# A helical minibinder against an arginine-rich site on a Pseudomonas GAF protein

An arginine projects from the middle of the site, flanked by other arginines, with aromatic side chains to one side and a methionine to the other. The target is a GAF domain-containing protein from an unclassified Pseudomonas, and the binder is a 66-residue minibinder with two helices. All structures, and all gains, losses and neutral effects described here, are computed estimates rather than measurements.

Target sequence: MSTAVGAIVGSSLVSLYDGIGRQDREDILDCLSHAHAFASRYHDQRDDYSNWIFRYRTRLENRGCLLVSPIRHTPQVIFHPSELDAVTFNIIDSAGSRALASLAGAAWRSLKVNRHADRFFSNGSRDGELGRLQMVPCLSDSKGEVLILICAIRLTASVDTRDFDFWTDTRRDMLLRISGGVYHFDRAVYAGYREQIRMQLNANSDHAIKAFPI

Starting binder: QSASSRYEALENAAEALFDLIDYLKKNSGSSEYDEIIYALDRILDAVLDEIEQLEFDDGRRRRRFQ

Predicted structure:
Amino acid sequence: MSTAVGAIVGSSLVSLYDGIGRQDREDILDCLSHAHAFASRYHDQRDDYSNWIFRYRTRLENRGCLLVSPIRHTPQVIFHPSELDAVTFNIIDSAGSRALASLAGAAWRSLKVNRHADRFFSNGSRDGELGRLQMVPCLSDSKGEVLILICAIRLTASVDTRDFDFWTDTRRDMLLRISGGVYHFDRAVYAGYREQIRMQLNANSDHAIKAFPI
Amino acid sequence: QSASSRYEALENAAEALFDLIDYLKKNSGSSEYDEIIYALDRILDAVLDEIEQLEFDDGRRRRRFQ
Repeated sequence: MSTAVGAIVGSSLVSLYDGIGRQDREDILDCLSHAHAFASRYHDQRDDYSNWIFRYRTRLENRGCLLVSPIRHTPQVIFHPSELDAVTFNIIDSAGSRALASLAGAAWRSLKVNRHADRFFSNGSRDGELGRLQMVPCLSDSKGEVLILICAIRLTASVDTRDFDFWTDTRRDMLLRISGGVYHFDRAVYAGYREQIRMQLNANSDHAIKAFPI
Repeated sequence: QSASSRYEALENAAEALFDLIDYLKKNSGSSEYDEIIYALDRILDAVLDEIEQLEFDDGRRRRRFQ
């Protein structure tokens, strides 16, 4: 039968679950890759993340990802990187569903096992930037309608973090900012852009999508 | 308007919208201008979309002549 698939698309950890057809899976991954490239054309993701994520989400909306429910989150202090699991689970469960939250959690845990995690979180920098990631669980309902949740995570610290190692769960005062929402993927709208997006991605093709088992 | 003049006008419009949105974000007390910023951003994305379409159409023309 179909199996859940994780994928890394730029700075996004995507999880695609049962019931999503092959065309929809390819379209979602291409759409996310397109939005990442588009936002990056106009904003430096590292130096201007708030505008980057805003552009990214708006482009997704203009390519058929219709916002259903926004994530509302007040910036929050955490003390251990391991707190991210529970915090993100609760936010995704509240904004979307437990199924979406569980799927995102499974992809997150698989990321640790499959040695892809270092690309999202690094040793710190002079600017206090610790990492950024979009967790993107996707489900299909019994009617074939596709939901995509974008949980955009930015983690910073107030001090020089050059000795920080995210994966050793070092205690540090960190500011967590989360944004995003639940989107309905309108495949008919996206279909009008599919060829153009594929041509644009092929013209600038790097190995930006990395699939792995959940 | 010619395609080149239209392209230039759209790029100038995009730059102005980027600047206006940035100004409002920096001068917002909390969420005071959020609805205006959202509306302007949707307009900006439409302008950028048109620029992208012009670039795509130009790419197809070059490919045809190969």

Each trial edits the incumbent, the best design so far, and is compared with it. Edited residues always belong to the binder, and the partners they touch belong to the target.

## The middle of the interface

Trial 1 is D45G/D49N/E55Q/R63E. Binder Asp45 pairs with target Arg59, Asp49 with Arg59 and Arg63, and Glu55 with Arg41, while binder Arg63 grazes Met199. The variant comes out behind in the prediction and has no reliable pose. Removing acids that face arginines is a likely cause.

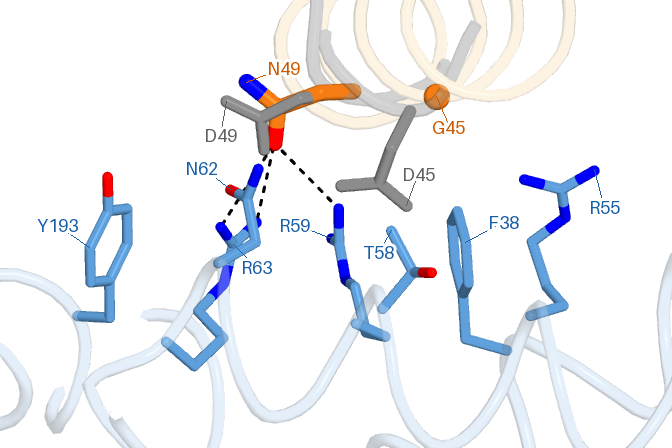
D45G and D49N near target Arg59, Asn62 and Arg63, with old side chains gray, new ones orange and target residues blue. Each close-up shows one of several predicted models, with close polar atoms joined by dashes; the text counts only contacts that most of the models share.

Trial 2 is D41S/D49E. Binder Asp41 forms a salt bridge with target Arg55 and contacts Phe54 and Thr58; Asp49 pairs with Arg59 and Arg63. Predicted binding is weaker, and the placement is uncertain. Serine may be too short, or glutamate may position its charge poorly.

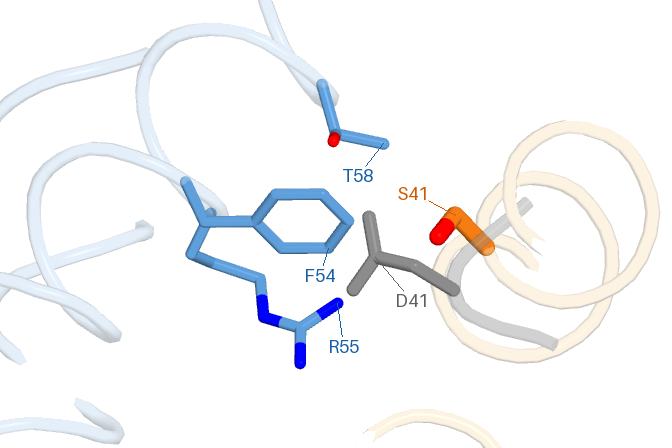
D41S beside target Phe54, Arg55 and Thr58.

In trial 3, F18V/R42I replaces binder Phe18, which rests against target Tyr42 and His43, and binder Arg42, which pairs with Glu61. The edits are predicted to be harmful, leaving no dependable pose. Valine probably cannot cover the surface that the ring does.

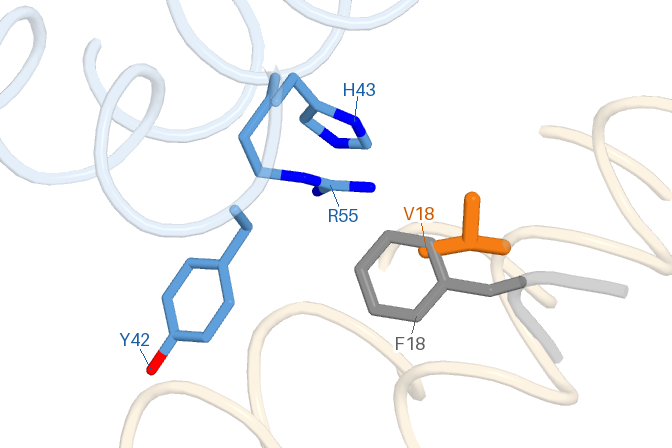
F18V beside target Tyr42, His43 and Arg55.

Trial 4, D41N/L48G/E52L, alters binder Asp41, paired with target Arg55; Leu48, nestled against Phe38, Tyr42 and Arg55; and Glu52, paired with Arg59. The modelled interaction gets weaker, with no settled arrangement. Both hydrophobic packing and charge pairing are plausibly lost.

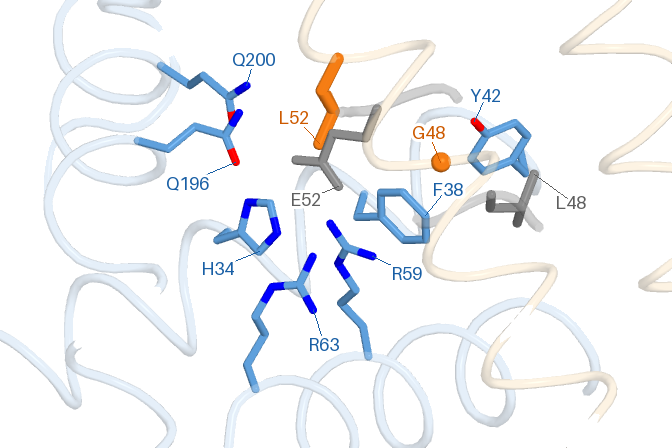
E52L and L48G near target Phe38, Tyr42, Arg59 and Arg63.

Trial 5 is Y7V/D41Y/L48M/F56L. Binder Tyr7 brushes target Arg41, Asp41 pairs with Arg55, Leu48 meets Phe38 and Tyr42, and Phe56 lies on Gln196 and Met199. The set is predicted to destabilize the complex. Without a trustworthy pose, crowding by the new tyrosine is only one possible reason.

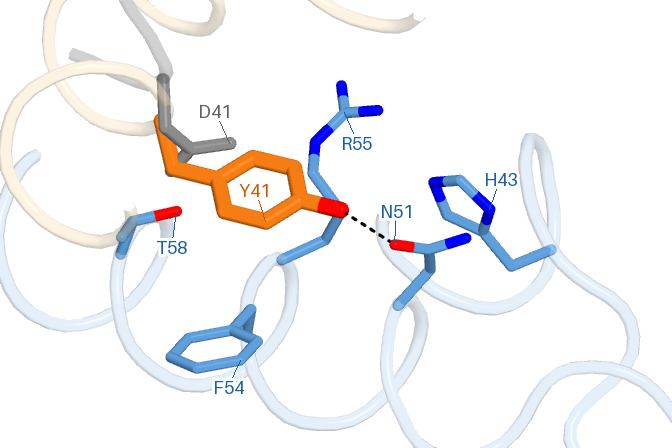
D41Y among target Asn51, Phe54, Arg55 and Thr58.

## The arginine cluster and the Met199 helix

Trial 6 is I21L/D45E/F56Y/G59L. Binder Asp45 contacts target Thr58, Arg59 and Asn62, and Phe56 lies on Gln196 and Met199; Ile21 and Gly59 have no steady partner. Predicted binding is much stronger, and the variant becomes the incumbent.

Binder Glu45 keeps the aspartate's contacts and also reaches target Arg55 and Phe38. Leu59 covers Met199 and Ala203, Tyr56 retains the ring's packing, and Leu21 grazes Arg55. Longer reach among the arginines and added hydrophobic contact probably outweigh the contacts lost by binder Ile37 and Tyr38, though no edit is tested alone.

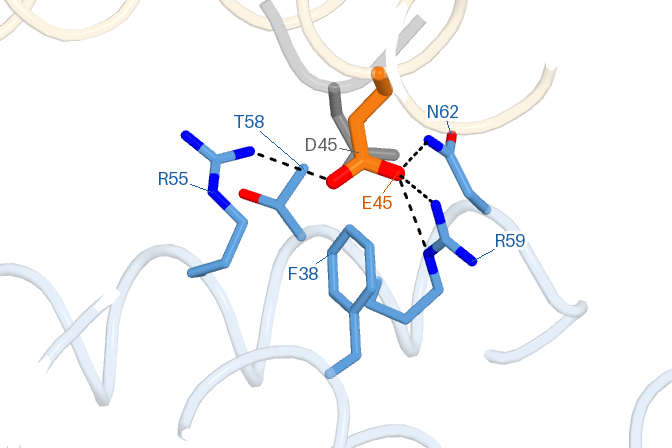
D45E among target Phe38, Arg55, Thr58, Arg59 and Asn62.

Trial 7 is L21F/R42H/E52Q/Q53E. Binder Glu52 now pairs with target Arg59 and Arg63 and touches Phe38 and Gln200; Leu21, Arg42 and Gln53 make only glancing contacts. The variant falls behind in the prediction. Binder Phe21 reaches Phe54 and Glu53 hydrogen-bonds to Gln196, but Gln52 offers Arg59 only a hydrogen bond. The lost charge pairing may dominate.

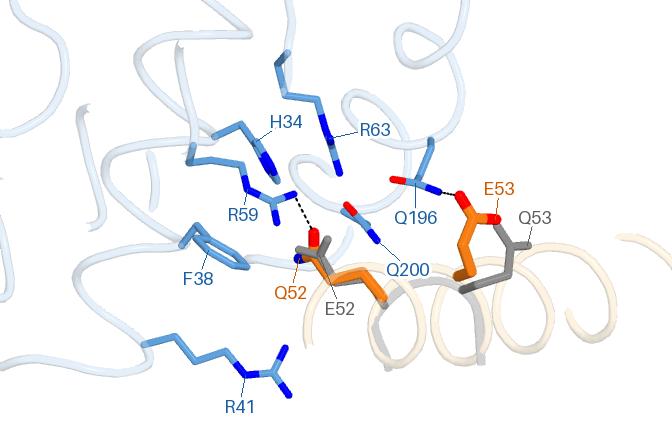
E52Q and Q53E near target Arg59, Arg63, Gln196 and Gln200.

In trial 8, Q53H/L59W changes binder Gln53, which skims target Gln196, and Leu59, which covers Met199 and Ala203. The modelled interaction weakens. His53 finds no steady partner, Trp59 keeps only Met199, and binder Arg60 loses its contact there. The large ring may fit this patch poorly.

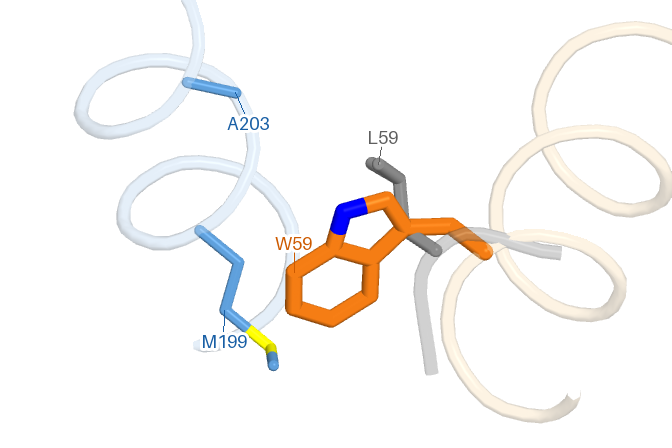
L59W beside target Met199 and Ala203.

Trial 9 is D41F/R42H/L44P/E52N. Binder Asp41 and Glu52 pair with target arginines, while Arg42 and Leu44 lightly touch Asn62 and Arg55, respectively. Predicted binding is far weaker, with no credible pose. Beyond the lost acids, proline may distort helix 2, since it lacks a backbone hydrogen-bond donor.

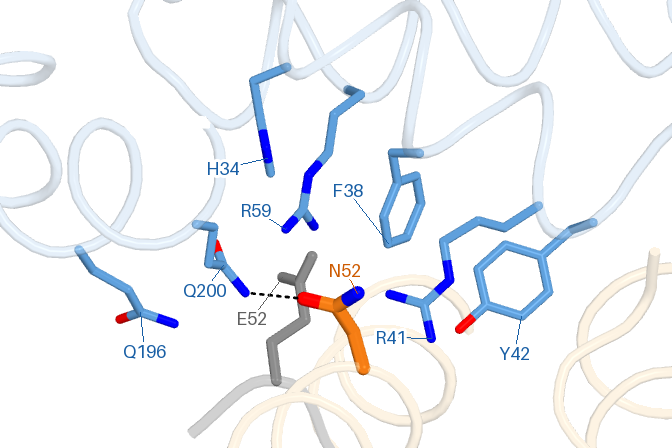
E52N near target Phe38, Arg59 and Gln200.

Trial 10, E11K/D41N/R42Q/E52Q, replaces binder Asp41, paired with target Arg55, and Glu52, paired with Arg59 and Arg63, along with the marginal contacts Glu11 and Arg42. It is predicted to be harmful. Both Asn41 and Gln52 still hydrogen-bond to their arginines, while Lys11 and Gln42 have no steady partner. A less negative binder may suit this positive site less well.

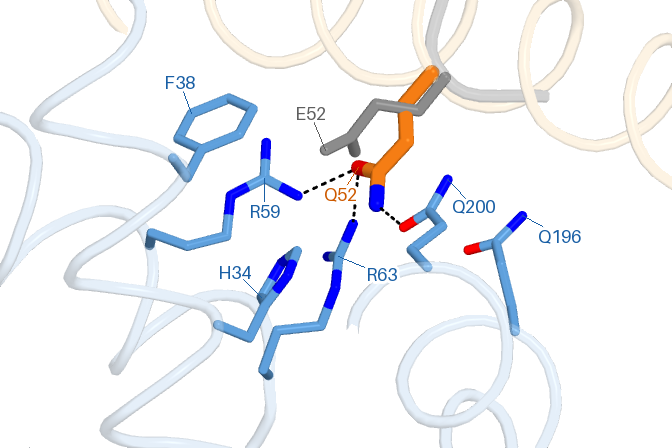
E52Q near target Arg59, Arg63 and Gln200.

Trial 11 is L44M/D49L/E52R. Binder Leu44 brushes target Arg55, and Asp49 and Glu52 both pair with Arg59 and Arg63. The edits are predicted to destabilize the complex greatly, and no reliable pose emerges. Removing these acids while adding a positive charge probably turns attraction into repulsion.

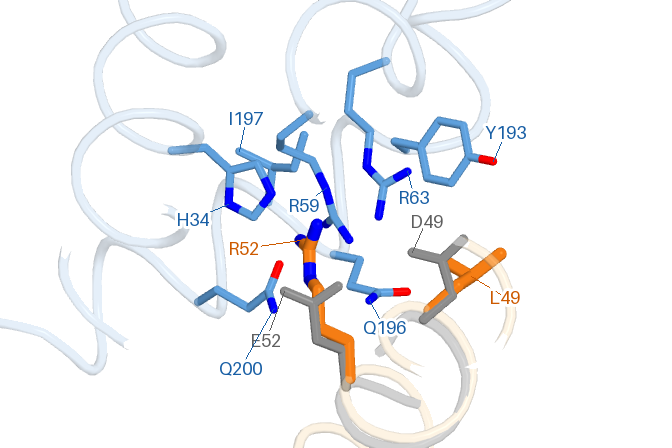
E52R and D49L, laid onto the incumbent's pose, near target Arg59, Arg63 and Gln200.

## The Asn51 end and the aromatic patch

Trial 12 is S4A/L17Y/D41N. Binder Ser4 and Leu17 have no steady target contact, while Asp41 pairs with Arg55 and touches Phe54 and Thr58. The variant comes out ahead in the prediction and is carried forward. Asn41 keeps these partners, hydrogen-bonding to Arg55, so a charge appears dispensable here. Ala4 and Tyr17 remain off the interface, and the contacts do not explain the gain.

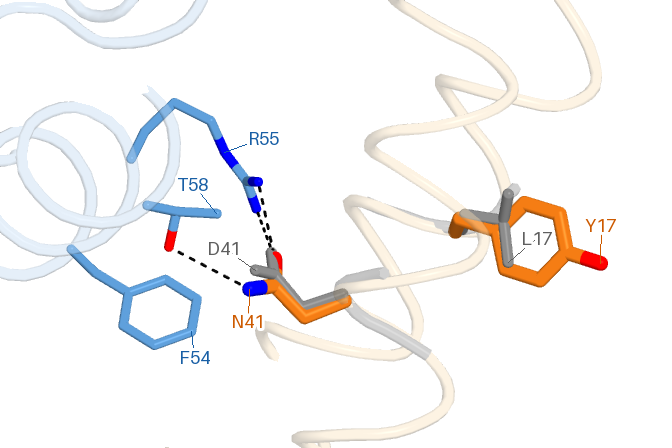
D41N and L17Y, with target Phe54, Arg55 and Thr58.

Trial 13 is K25N/E52Y/L59V. Binder Lys25 hydrogen-bonds to target Asn51, Glu52 pairs with Arg59 and Arg63, and Leu59 touches Ala203. The modelled interaction gets much weaker. Tyr52 lies against His34, Phe38 and Gln200, but Asn25 only grazes Asn51 and Val59 loses contact. Aromatic packing seems unable to offset the lost salt bridges and shorter side chains.

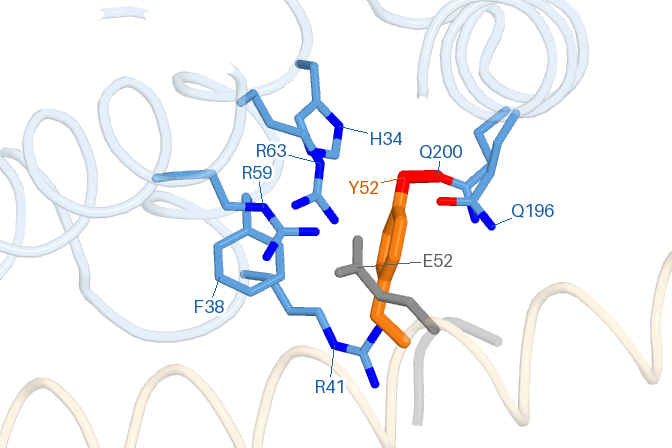
E52Y among target His34, Phe38, Arg59, Arg63 and Gln200.

In trial 14, F18I/D22N/K25W changes binder Phe18, which rests on target Tyr42 and His43, and Asp22 and Lys25, which hydrogen-bond to Asn51. Predicted binding is weaker. The new residues keep all these partners, and Trp25 adds Ser50 and Phe54, so the contacts leave the loss unexplained.

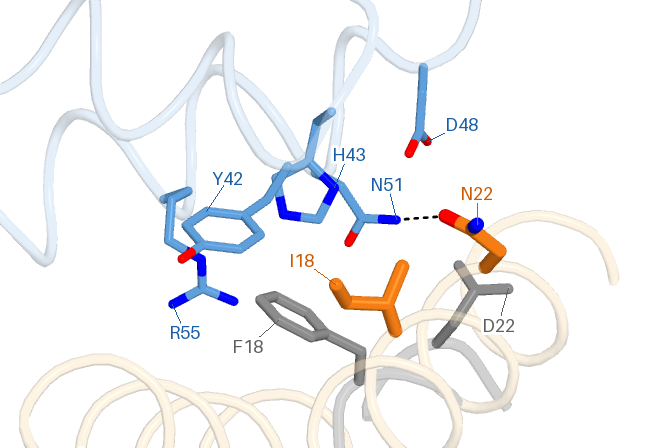
F18I and D22N near target Tyr42, His43 and Asn51.

Trial 15, A46P/D57E, replaces binder Ala46 and Asp57, neither in steady contact with the target. The pair is predicted to stabilize the complex and is kept. Neither new residue gains a partner, but binder Lys25 moves from target Asn51 to a salt bridge with Asp48 and a hydrogen bond to the Asp47 backbone. Binder Asn41 loses Thr58, and Glu45 loses Phe38. Proline might subtly reshape helix 2, although the cause is uncertain.

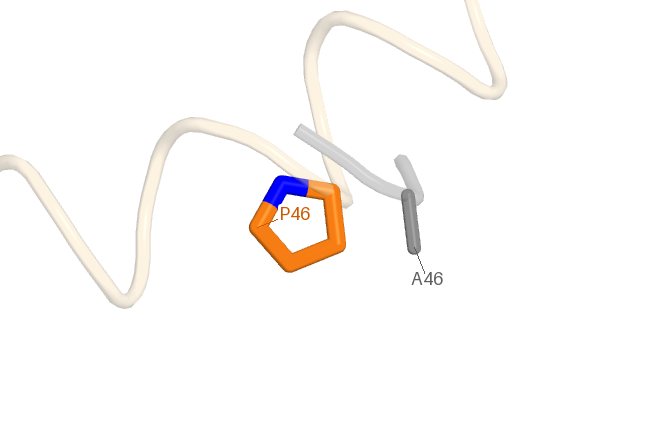
A46P, with no target residue close enough to be drawn.

Trial 16 is L21V/K25H/E52Y. Binder Leu21 skims target Asn51, Lys25 holds Asp47 and Asp48, and Glu52 pairs with Arg59 and Arg63. The variant comes out far behind in the prediction. Val21 and His25 only brush Asn51, while Tyr52 packs broadly around Phe38 and Gln200. Losing salt bridges in both regions is the likely cost.

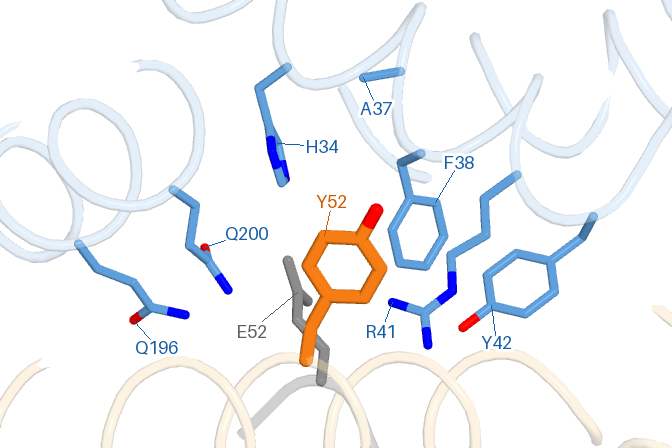
E52Y among target His34, Phe38, Arg41, Tyr42 and Gln200.

Trial 17 is I37V/N41S/E52N/E55F. Binder Ile37 grazes target Asn51, Asn41 contacts Asn51, Phe54 and Arg55, Glu52 pairs with Arg59 and Arg63, and Glu55 pairs with Arg41. The edits are predicted to be very harmful, and the pose is unresolved. Again, the target's arginines probably lose their acidic partners.

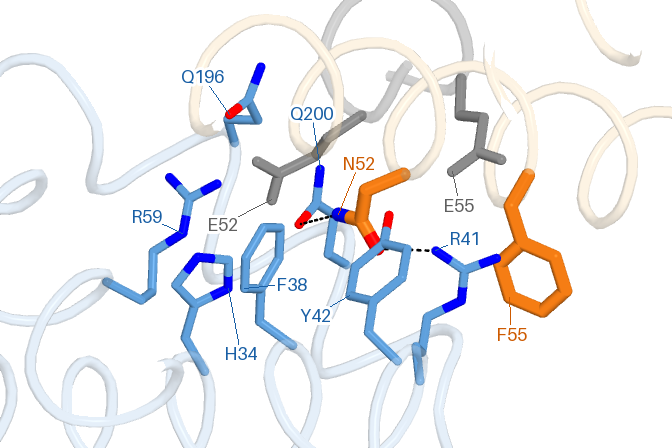
E52N and E55F near target Phe38, Arg41 and Arg59.

Trial 18, A39Q/L48G, changes binder Ala39, which has no steady partner, and Leu48, which sits against target Phe38, Tyr42 and Arg55. Predicted binding is much weaker. Gln39 stays off the interface, Gly48 makes only faint contacts, and binder Lys25 loses some of its hold on the target loop. Glycine probably leaves a cavity and loosens the helix.

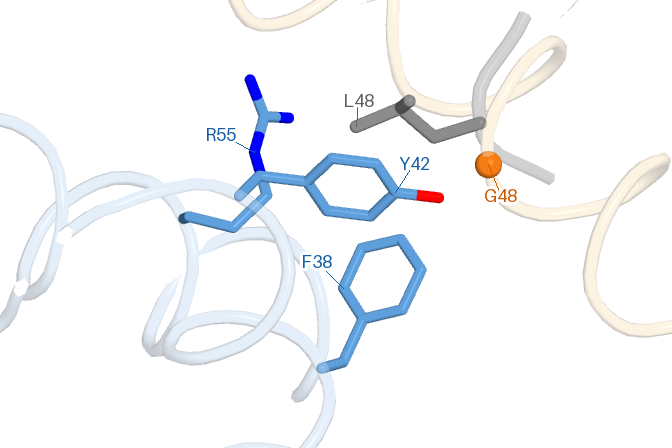
L48G beside target Phe38, Tyr42 and Arg55.

## The complex as a whole

The best design is that of trial 15, combining S4A/L17Y/I21L/D41N/D45E/A46P/F56Y/D57E/G59L. It is far ahead of the start in the prediction, and its interface is modelled with confidence.

Final binder: QSAASRYEALENAAEAYFDLLDYLKKNSGSSEYDEIIYALNRILEPVLDEIEQLEYEDLRRRRRFQ

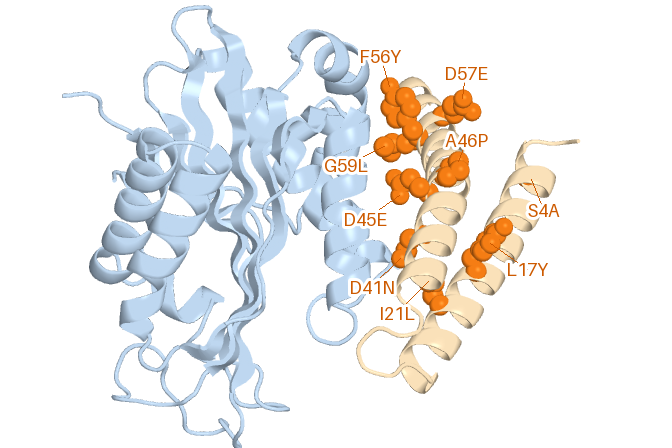
The final complex, with the target pale blue, the binder pale orange and side chains that differ from the start as orange spheres.

## What the target wants

The predictions favor an acidic stripe along binder helix 2: Glu45 facing target Arg55 and Arg59, Asp49 facing Arg59, Glu52 facing Arg59 and Arg63, and Glu55 facing Arg41. Every variant that replaces Glu52 falls behind, although each carries other edits. Binder position 41 accepts neutral asparagine, which hydrogen-bonds to Arg55 and packs against Phe54.

Around this stripe, the models favor binder Leu48 against target Phe38 and Tyr42, Phe18 against Tyr42 and His43, and an aromatic ring at 56 with leucine at 59 over Met199. Binder Lys25 supplies a positive charge for target Asp48.

They argue against neutralizing or reversing the stripe's charges, trading its salt bridges for aromatic bulk, or shrinking position 48 to glycine. Proline appears to depend on position, occurring in a gain at binder position 46 and a large loss at 44. Because every trial combines edits, these preferences remain inferences.